The starting design is a 63-residue helical minibinder that lays its second and third helices against a DUF4274 domain-containing protein from Alphaproteobacteria. All structures and binding effects described here are predicted by computation, and none is measured.

Target sequence: MDYFRNLPNHPEYKTVTRIYKNAAGLDEIIIMTKVHWDYVAWLEAEENIDFAKWVVHFDKNPHEDWTLSHQLIYWLWYDECNRFRQGCKTPNSYPPMGYEGWGDEEWQYSSKN

Starting design: MEIIIEILKEIDDLDELTDIILKLMDIIRNKGSKGLNPKEQLQFLRELTIIFSEKKREKEKKQ

Folding the sequences together gives this model.
């Protein structure tokens, strides 16, 4: 599966971990790239979104094949597309989310369940 | 999946492209993609996001 391996190497895709409370109130390690965390910061600052509540939401509604971090990344991608479709403001500066920060190594290490 | 990606790259109407991408993301999220393992599902979703982002950036440069 080498179709995606030639994607550009970009420093914005470095992996950053943060800790959030899961649905049980326990610490959960969320692994995403800097690009993803920048979008989270934009949502919190400009759209008054409570990302911590979304972490709990997806922990309560798990996907059978994806980790919690992958579900959050999917939601960020979907949220940006959906906001754009509705004519809402979205961030203007944008290296694409999900490039080099999601390599095979990260997929293997992010499978908690 | 390469065929779908190539078709999407040819769509110039950003609203139409966005509608299609959202539908594909929804299908993969809820039902999985036929013949794709989870890594391939996430990689395909990532490629959709890349196409969207590049088209959006192109539109924003014209403003």
């Amino acid at each position: 599966m080498d179709y995606f391996r030639n994607l550009p190497n970009h420093p914005e895709y470095k992996t950053v971990t943060r800790i959030y409370k899961n649905a049980a109130g326990l610490d959960e390690i969320i692994i995403m790239t800097k690009v993803h965390w920048d979008y989270v910061a934009w949502l919190e600052a400009e759209e008054n979104i409570d990302f911590a509540k979304w972490v709990v939401h997806f922990d309560k509604n798990p996907h059978e094949d994806w980790t919690l971090s992958h579900q959050l990344i999917y939601w960020l991608w979907y949220d940006e597309c959906n906001r754009f479709r509705q004519g809402c403001k979205t961030p203007n500066s944008y290296p694409p989310m999900g490039y080099e920060g999601w390599g095979d190594e990260e997929w293997q290490y992010s499978s908690k369940n | 999946m390469e065929i779908i990606i190539e078709i999407l790259k040819e769509i110039d109407d950003l609203d139409e492209l966005t509608d299609i991408i959202l539908k594909l993301m929804d299908i993969i999220r809820n039902k999985g993609s036929k013949g794709l393992n989870p890594k391939e599902q996430l990689q395909f979703l990532r490629e959709l996001t890349i196409i969207f982002s590049e088209k959006k950036r192109e539109k924003e440069k014209k403003q």

Binder helix 2 runs along the target's Y74, W77, Y78, C81, F84 and R85, using L14, T18, L22 and M25, while its D19 forms a salt bridge with target R85. Helix 3 stretches from target D65 and W66, across W77, to E80 and the loop beyond it.

Trial 1, E60G, ranks worse than the starting design. E60, near the end of binder helix 3, only grazes target P91 and N92, and glycine makes no lasting contact. So little is lost that the contacts hardly explain the result, though glycine's flexibility may weaken the helix.

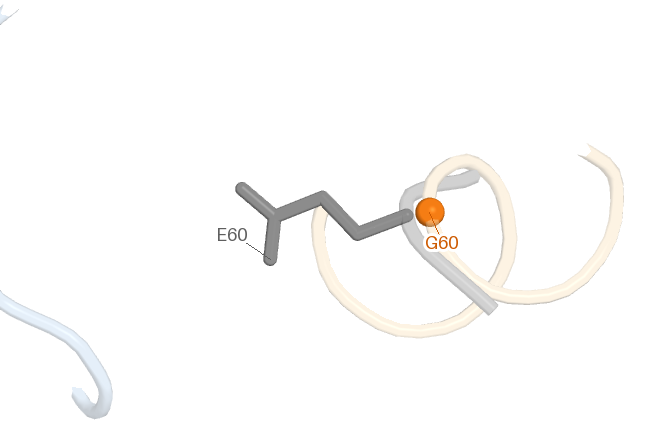
E60G, with the old binder overlaid on the new pose and no target residue near enough to draw; close-ups show old side chains gray, new ones orange and target residues blue. Throughout, dashed lines are the polar contacts of just the one model drawn; the text counts only contacts that most of the models share.

Trial 2 makes the replacement M25I and ranks far worse. In helix 2, methionine lies against target Y74, W77 and Y78, with a backbone hydrogen bond to Y74. With isoleucine, the binder cannot be placed reliably. A long, flexible chain probably fits among these rings in a way that a shorter, beta-branched one cannot.

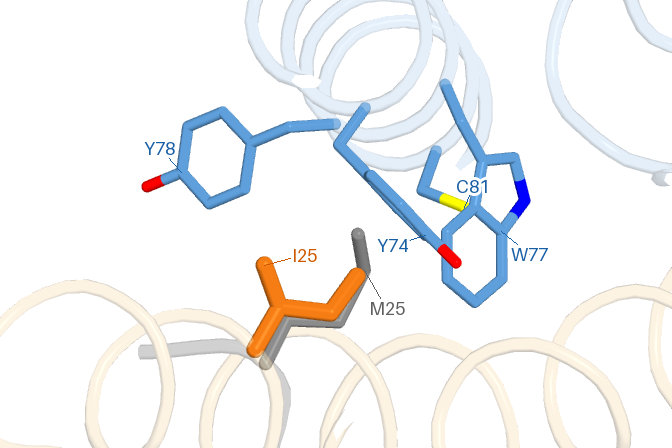
M25I with target Y74, W77, Y78 and C81.

With R46W, trial 3 ranks worse. This helix 3 arginine rests on target Y99 and hydrogen bonds to its backbone. Tryptophan instead meets target L7, Y13, T33, H36, W77 and M97, while the binder moves and its L42 leaves target W102. The wider contact apparently fails to make up for the lost polar link and altered seating.

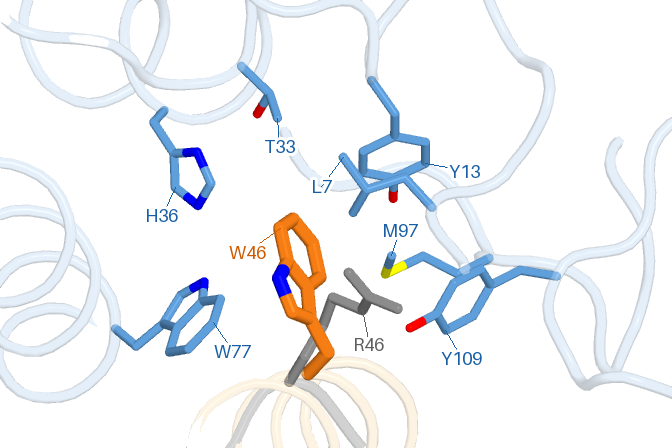
R46W with target L7, Y13, T33, H36, W77 and M97.

Trial 4, D26E, ranks better and becomes the running best. The aspartate in helix 2 only brushes target Y74, whereas glutamate lies against target Y78 and hydrogen bonds to it. One extra methylene seems to give the carboxylate the reach it needs, with no change in charge.

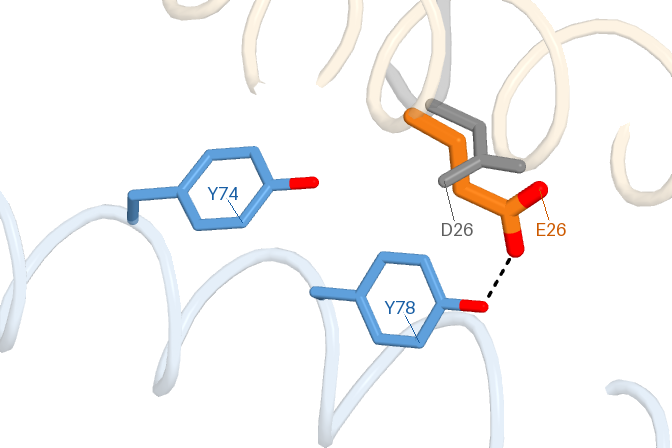
D26E with target Y74 and Y78.

Trial 5 pairs L45F with E60Q, both in helix 3, and ranks far worse than the running best. Phenylalanine touches the same target residues as leucine, W66, Y74 and W77, and Q60 gains a hydrogen bond to target N92. However, the binder settles differently: its L42 loses target W66, and its R29 loses target H63 and Q71. Crowding by the new ring is plausible, but the two replacements cannot be judged separately.

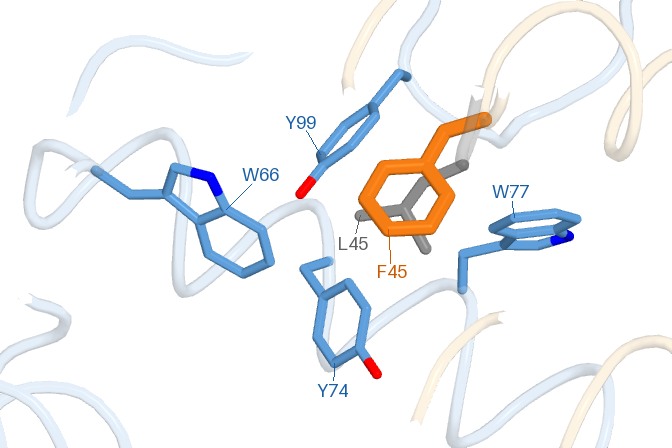
L45F with target W66, Y74, W77 and Y99.

T49A, in trial 6, also ranks far worse. Both threonine and alanine touch target W77 and G98 from the middle of helix 3. Around them, binder R46 loses W77 while I21, L48 and F52 gain it. Threonine may fill this spot more snugly and hold the ring in place, although the contacts alone do not explain so large a drop.

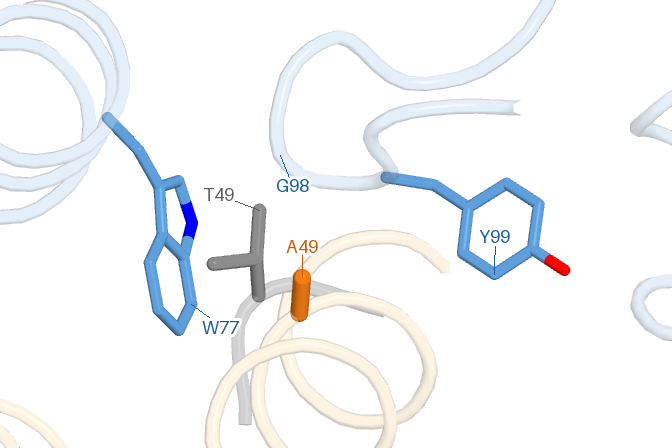
T49A with target W77, G98 and Y99.

Trial 7 brings L14I, which ranks better and joins D26E in the running best. Either side chain sits against target F84 from the start of helix 2. With no change of partner, the reason is uncertain; isoleucine's branching may simply match the ring more closely.

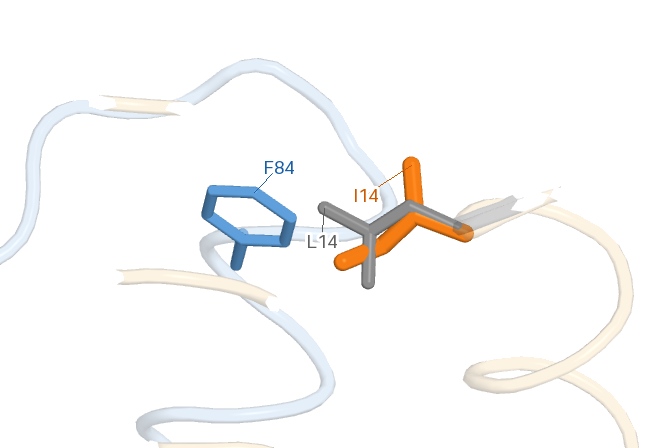
L14I with target F84.

Trial 8, R46G, ranks worse. In the running best, this arginine lies along target W77, G98 and W102 and hydrogen bonds to the backbone of G98 and E100. Glycine keeps only faint contact, and binder L42 also loses W102. Arginine's reach and hydrogen bonds seem worth having even with the like charge of target R5 nearby.

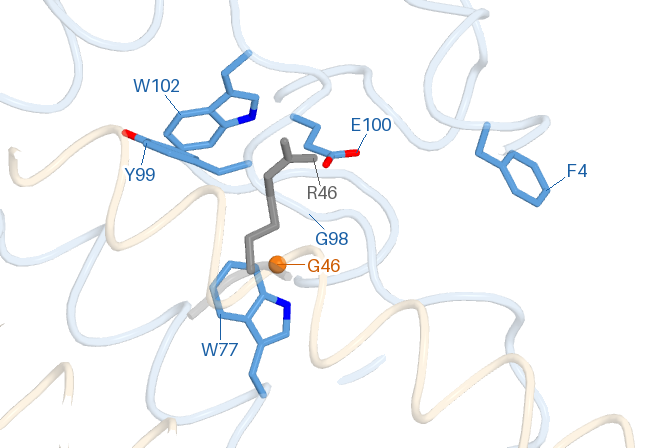
R46G with target F4, W77, G98, Y99, E100 and W102.

In trial 9, K9L ranks far worse. The lysine, in helix 1, has no stable contact with the target, yet the leucine variant yields no trustworthy complex. Interface contacts do not account for this. Swapping a charge for a hydrophobic group might disturb how the binder's own helices assemble.

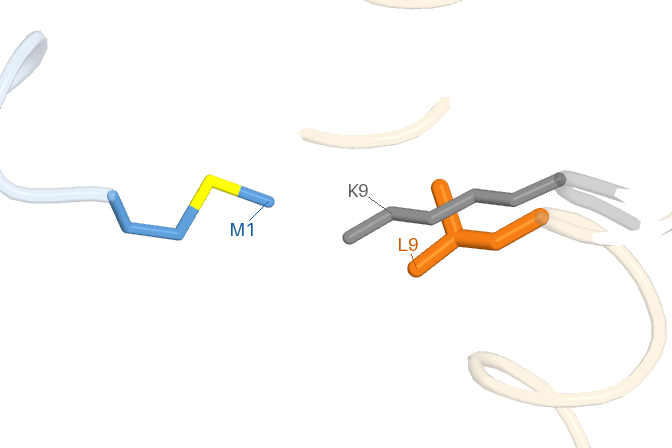
K9L overlaid on the earlier design's pose, with target M1.

K39Q leaves the ranking about level in trial 10 and is not kept. Lysine, early in helix 3, touches target G103, while glutamine finds no consistent partner, and binder R46 loses target W102. These contacts appear to contribute little.

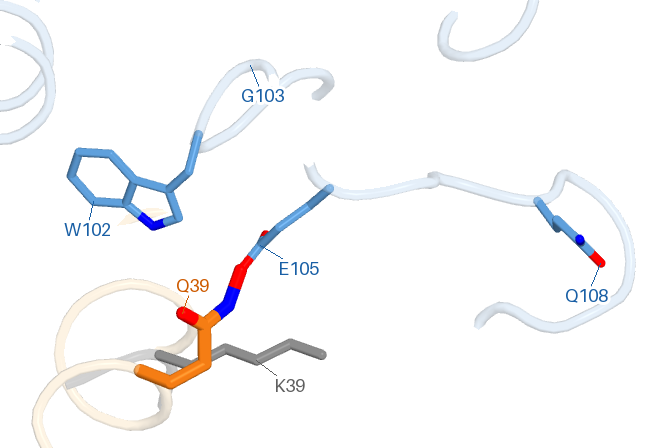
K39Q with target W102, G103, E105 and Q108.

Trial 11, K56L, ranks far worse. From late in helix 3, lysine forms a salt bridge with target E80 and hydrogen bonds to T90, S93 and the backbone of P91, while its stem rests against F84. Leucine retains only F84. The charged tip is probably what counts, since it ties this end of the binder to both a target helix and the adjoining loop.

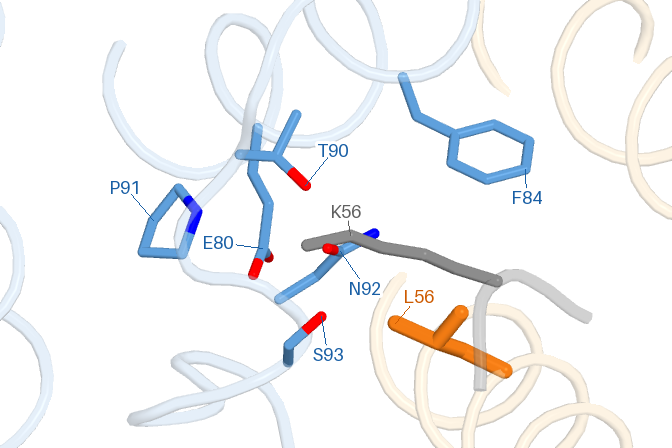
K56L with target E80, F84, T90, P91, N92 and S93.

For trial 12 the replacement is L22Y, and it ranks far worse. Leucine, in the middle of helix 2, nestles among target Y78, C81, N82 and R85. Tyrosine adds a hydrogen bond to Y78 but gives up C81. The site seems to depend on leucine's shape, and a new hydrogen bond does not compensate for a poorer fit.

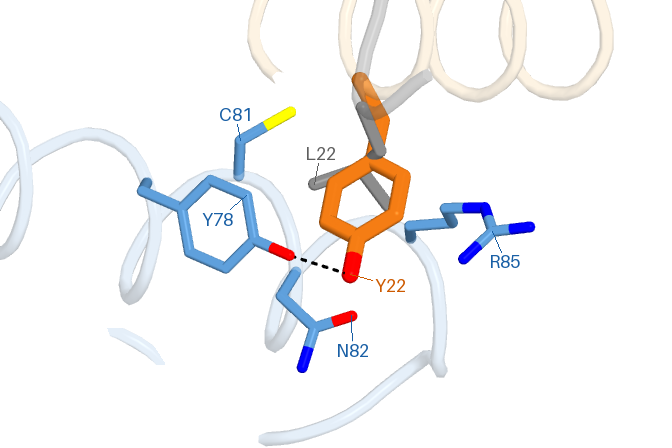
L22Y with target Y78, C81, N82 and R85.

Trial 13 tests P38V, which ranks far worse. Proline touches target D65 at the beginning of helix 3, and with valine no dependable binding arrangement emerges. Proline often suits the first turn of a helix and may help set the local geometry in this design, but its modest contact says little about the cause.

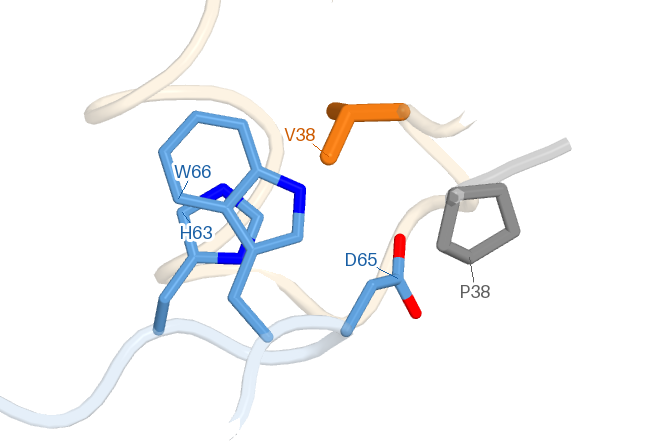
P38V overlaid on the earlier design's pose, with target H63, D65 and W66.

L22T ranks far worse in trial 14. Leucine's contacts with target Y78, C81, N82 and R85 give way to a complex too uncertain to interpret. Threonine is smaller, more polar and less suited to a helix. Together with the tyrosine result, this suggests a need for a medium-sized aliphatic side chain.

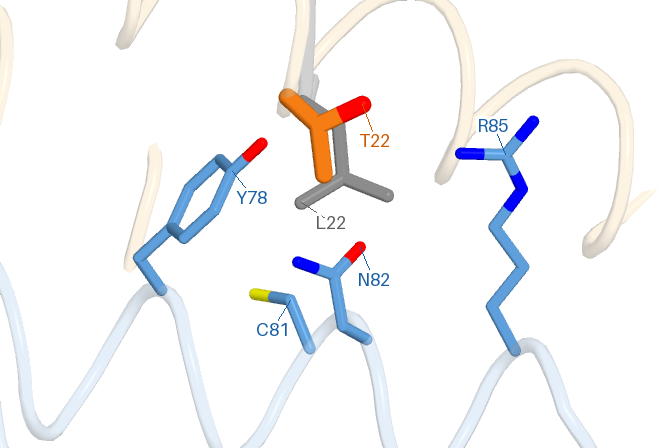
L22T with target Y78, C81, N82 and R85.

Trial 15 combines L42A and Q43M in helix 3 and ranks far worse. L42 sits against target W66, H70 and W102, whereas alanine only skims the latter two. Position 43 trades faint contact with target W102 and G103 for contact with Y3. Binder L45 and R46 both lose target W77, and L22 loses R85. A cavity at position 42 could explain the loosening, though Q43M may share the blame.

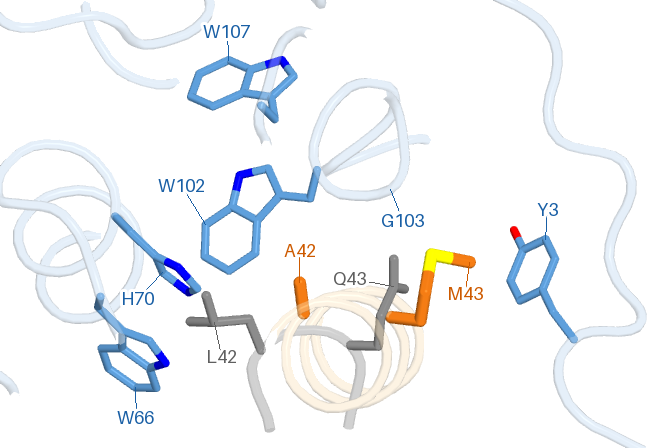
L42A and Q43M with target Y3, W66, H70, W102, G103 and W107.

Trial 16, L45F with R46Q, ranks far worse too. F45 keeps target W66 and Y74 but loses W77. Q46 lacks arginine's hydrogen bonds to the target backbone and merely grazes target L7, H36, W102 and W107, and the binder is displaced. Both designs containing L45F fare badly, which makes it suspect, but it always comes with another replacement, and losing R46 is costly in itself.

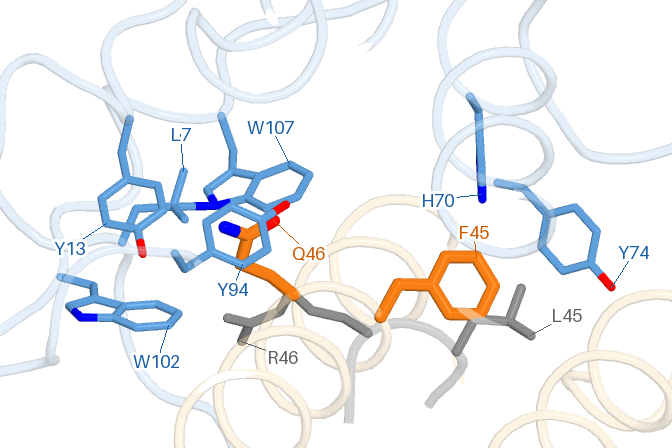
R46Q and L45F with target L7, Y13, H70, Y74, Y94, W102 and W107.

Trial 17 puts P38V together with L42F; it ranks better, and both enter the running best. Valine keeps proline's contact with target D65 and adds W66. F42 keeps target W66 and H70 and exchanges W102 for I73 and W77, so its ring lies among mostly aromatic and nonpolar neighbors. The binder repositions, its R46 forming a salt bridge with target E100 and its D15 a backbone hydrogen bond with target R85.

Since P38V alone ranks far worse in the same background, L42F is what turns that result around, perhaps by seating helix 3 in a way that accommodates valine. L42F is not tested alone, so whether valine helps or is merely tolerated remains open.

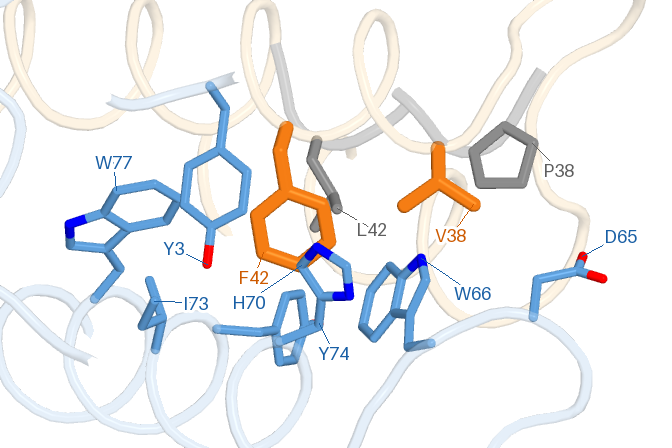
L42F and P38V with target Y3, D65, W66, H70, I73, Y74 and W77.

With I28V and E60R, trial 18 ranks about the same, and neither is carried forward. Position 28, in helix 2, only brushes target W66 with either side chain, while R60 makes firmer contact with target N92 than glutamate does. Binder E26 gains a backbone hydrogen bond to target Y74, and D15 loses its bond to R85. These changes may be minor or may offset each other.

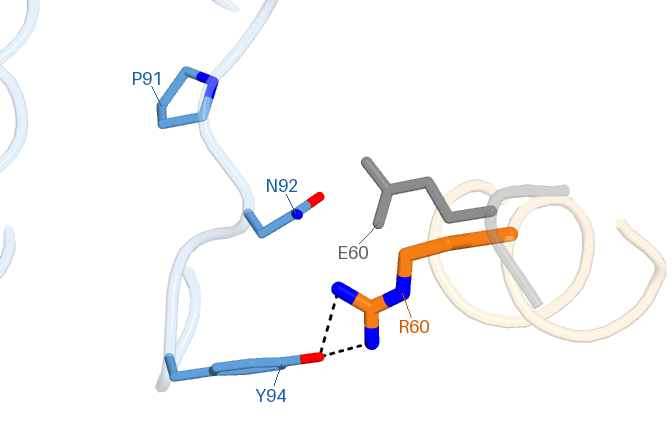
E60R with target P91, N92 and Y94.

The overall best is the trial 17 design, carrying L14I, D26E, P38V and L42F. It ranks far better than the start, and its interface is predicted with confidence.

Final design: MEIIIEILKEIDDIDELTDIILKLMEIIRNKGSKGLNVKEQFQFLRELTIIFSEKKREKEKKQ

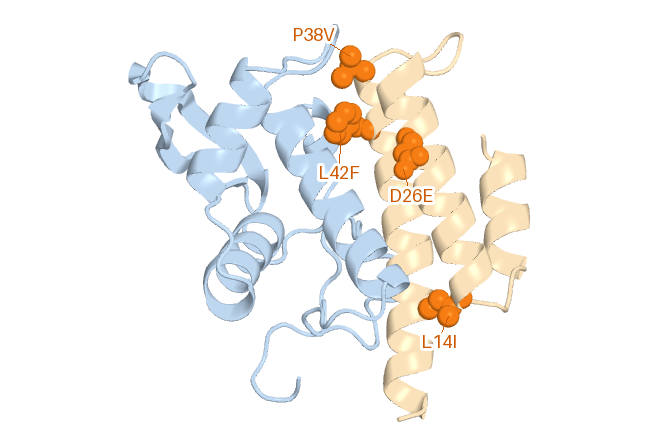
The final complex, with the target pale blue, the binder pale orange and side chains that differ from the start as orange spheres.

For this target, the predictions favor closely fitted side chains over the aromatic surface around W66, Y74, W77 and Y78. On the binder, that means methionine at 25, threonine at 49, probably leucine at 45, and phenylalanine at 42 together with valine at 38. Toward target C81 and F84, they favor leucine at 22 and isoleucine at 14.

Around that core, they favor long polar side chains on the binder: glutamate at 26 to reach target Y78, arginine at 46 for the G98 to E100 loop, and lysine at 56 for E80 and the loop around T90. Binder position 39 looks more tolerant, as do 28 and 60 for the pair tried together.

The predictions argue against beta-branching at 22 or 25, tyrosine at 22, alanine at 49, giving up R46 or K56, and valine at 38 while 42 remains leucine. They also disfavor glycine at 60 and leucine at 9, so even positions with little or no target contact need care.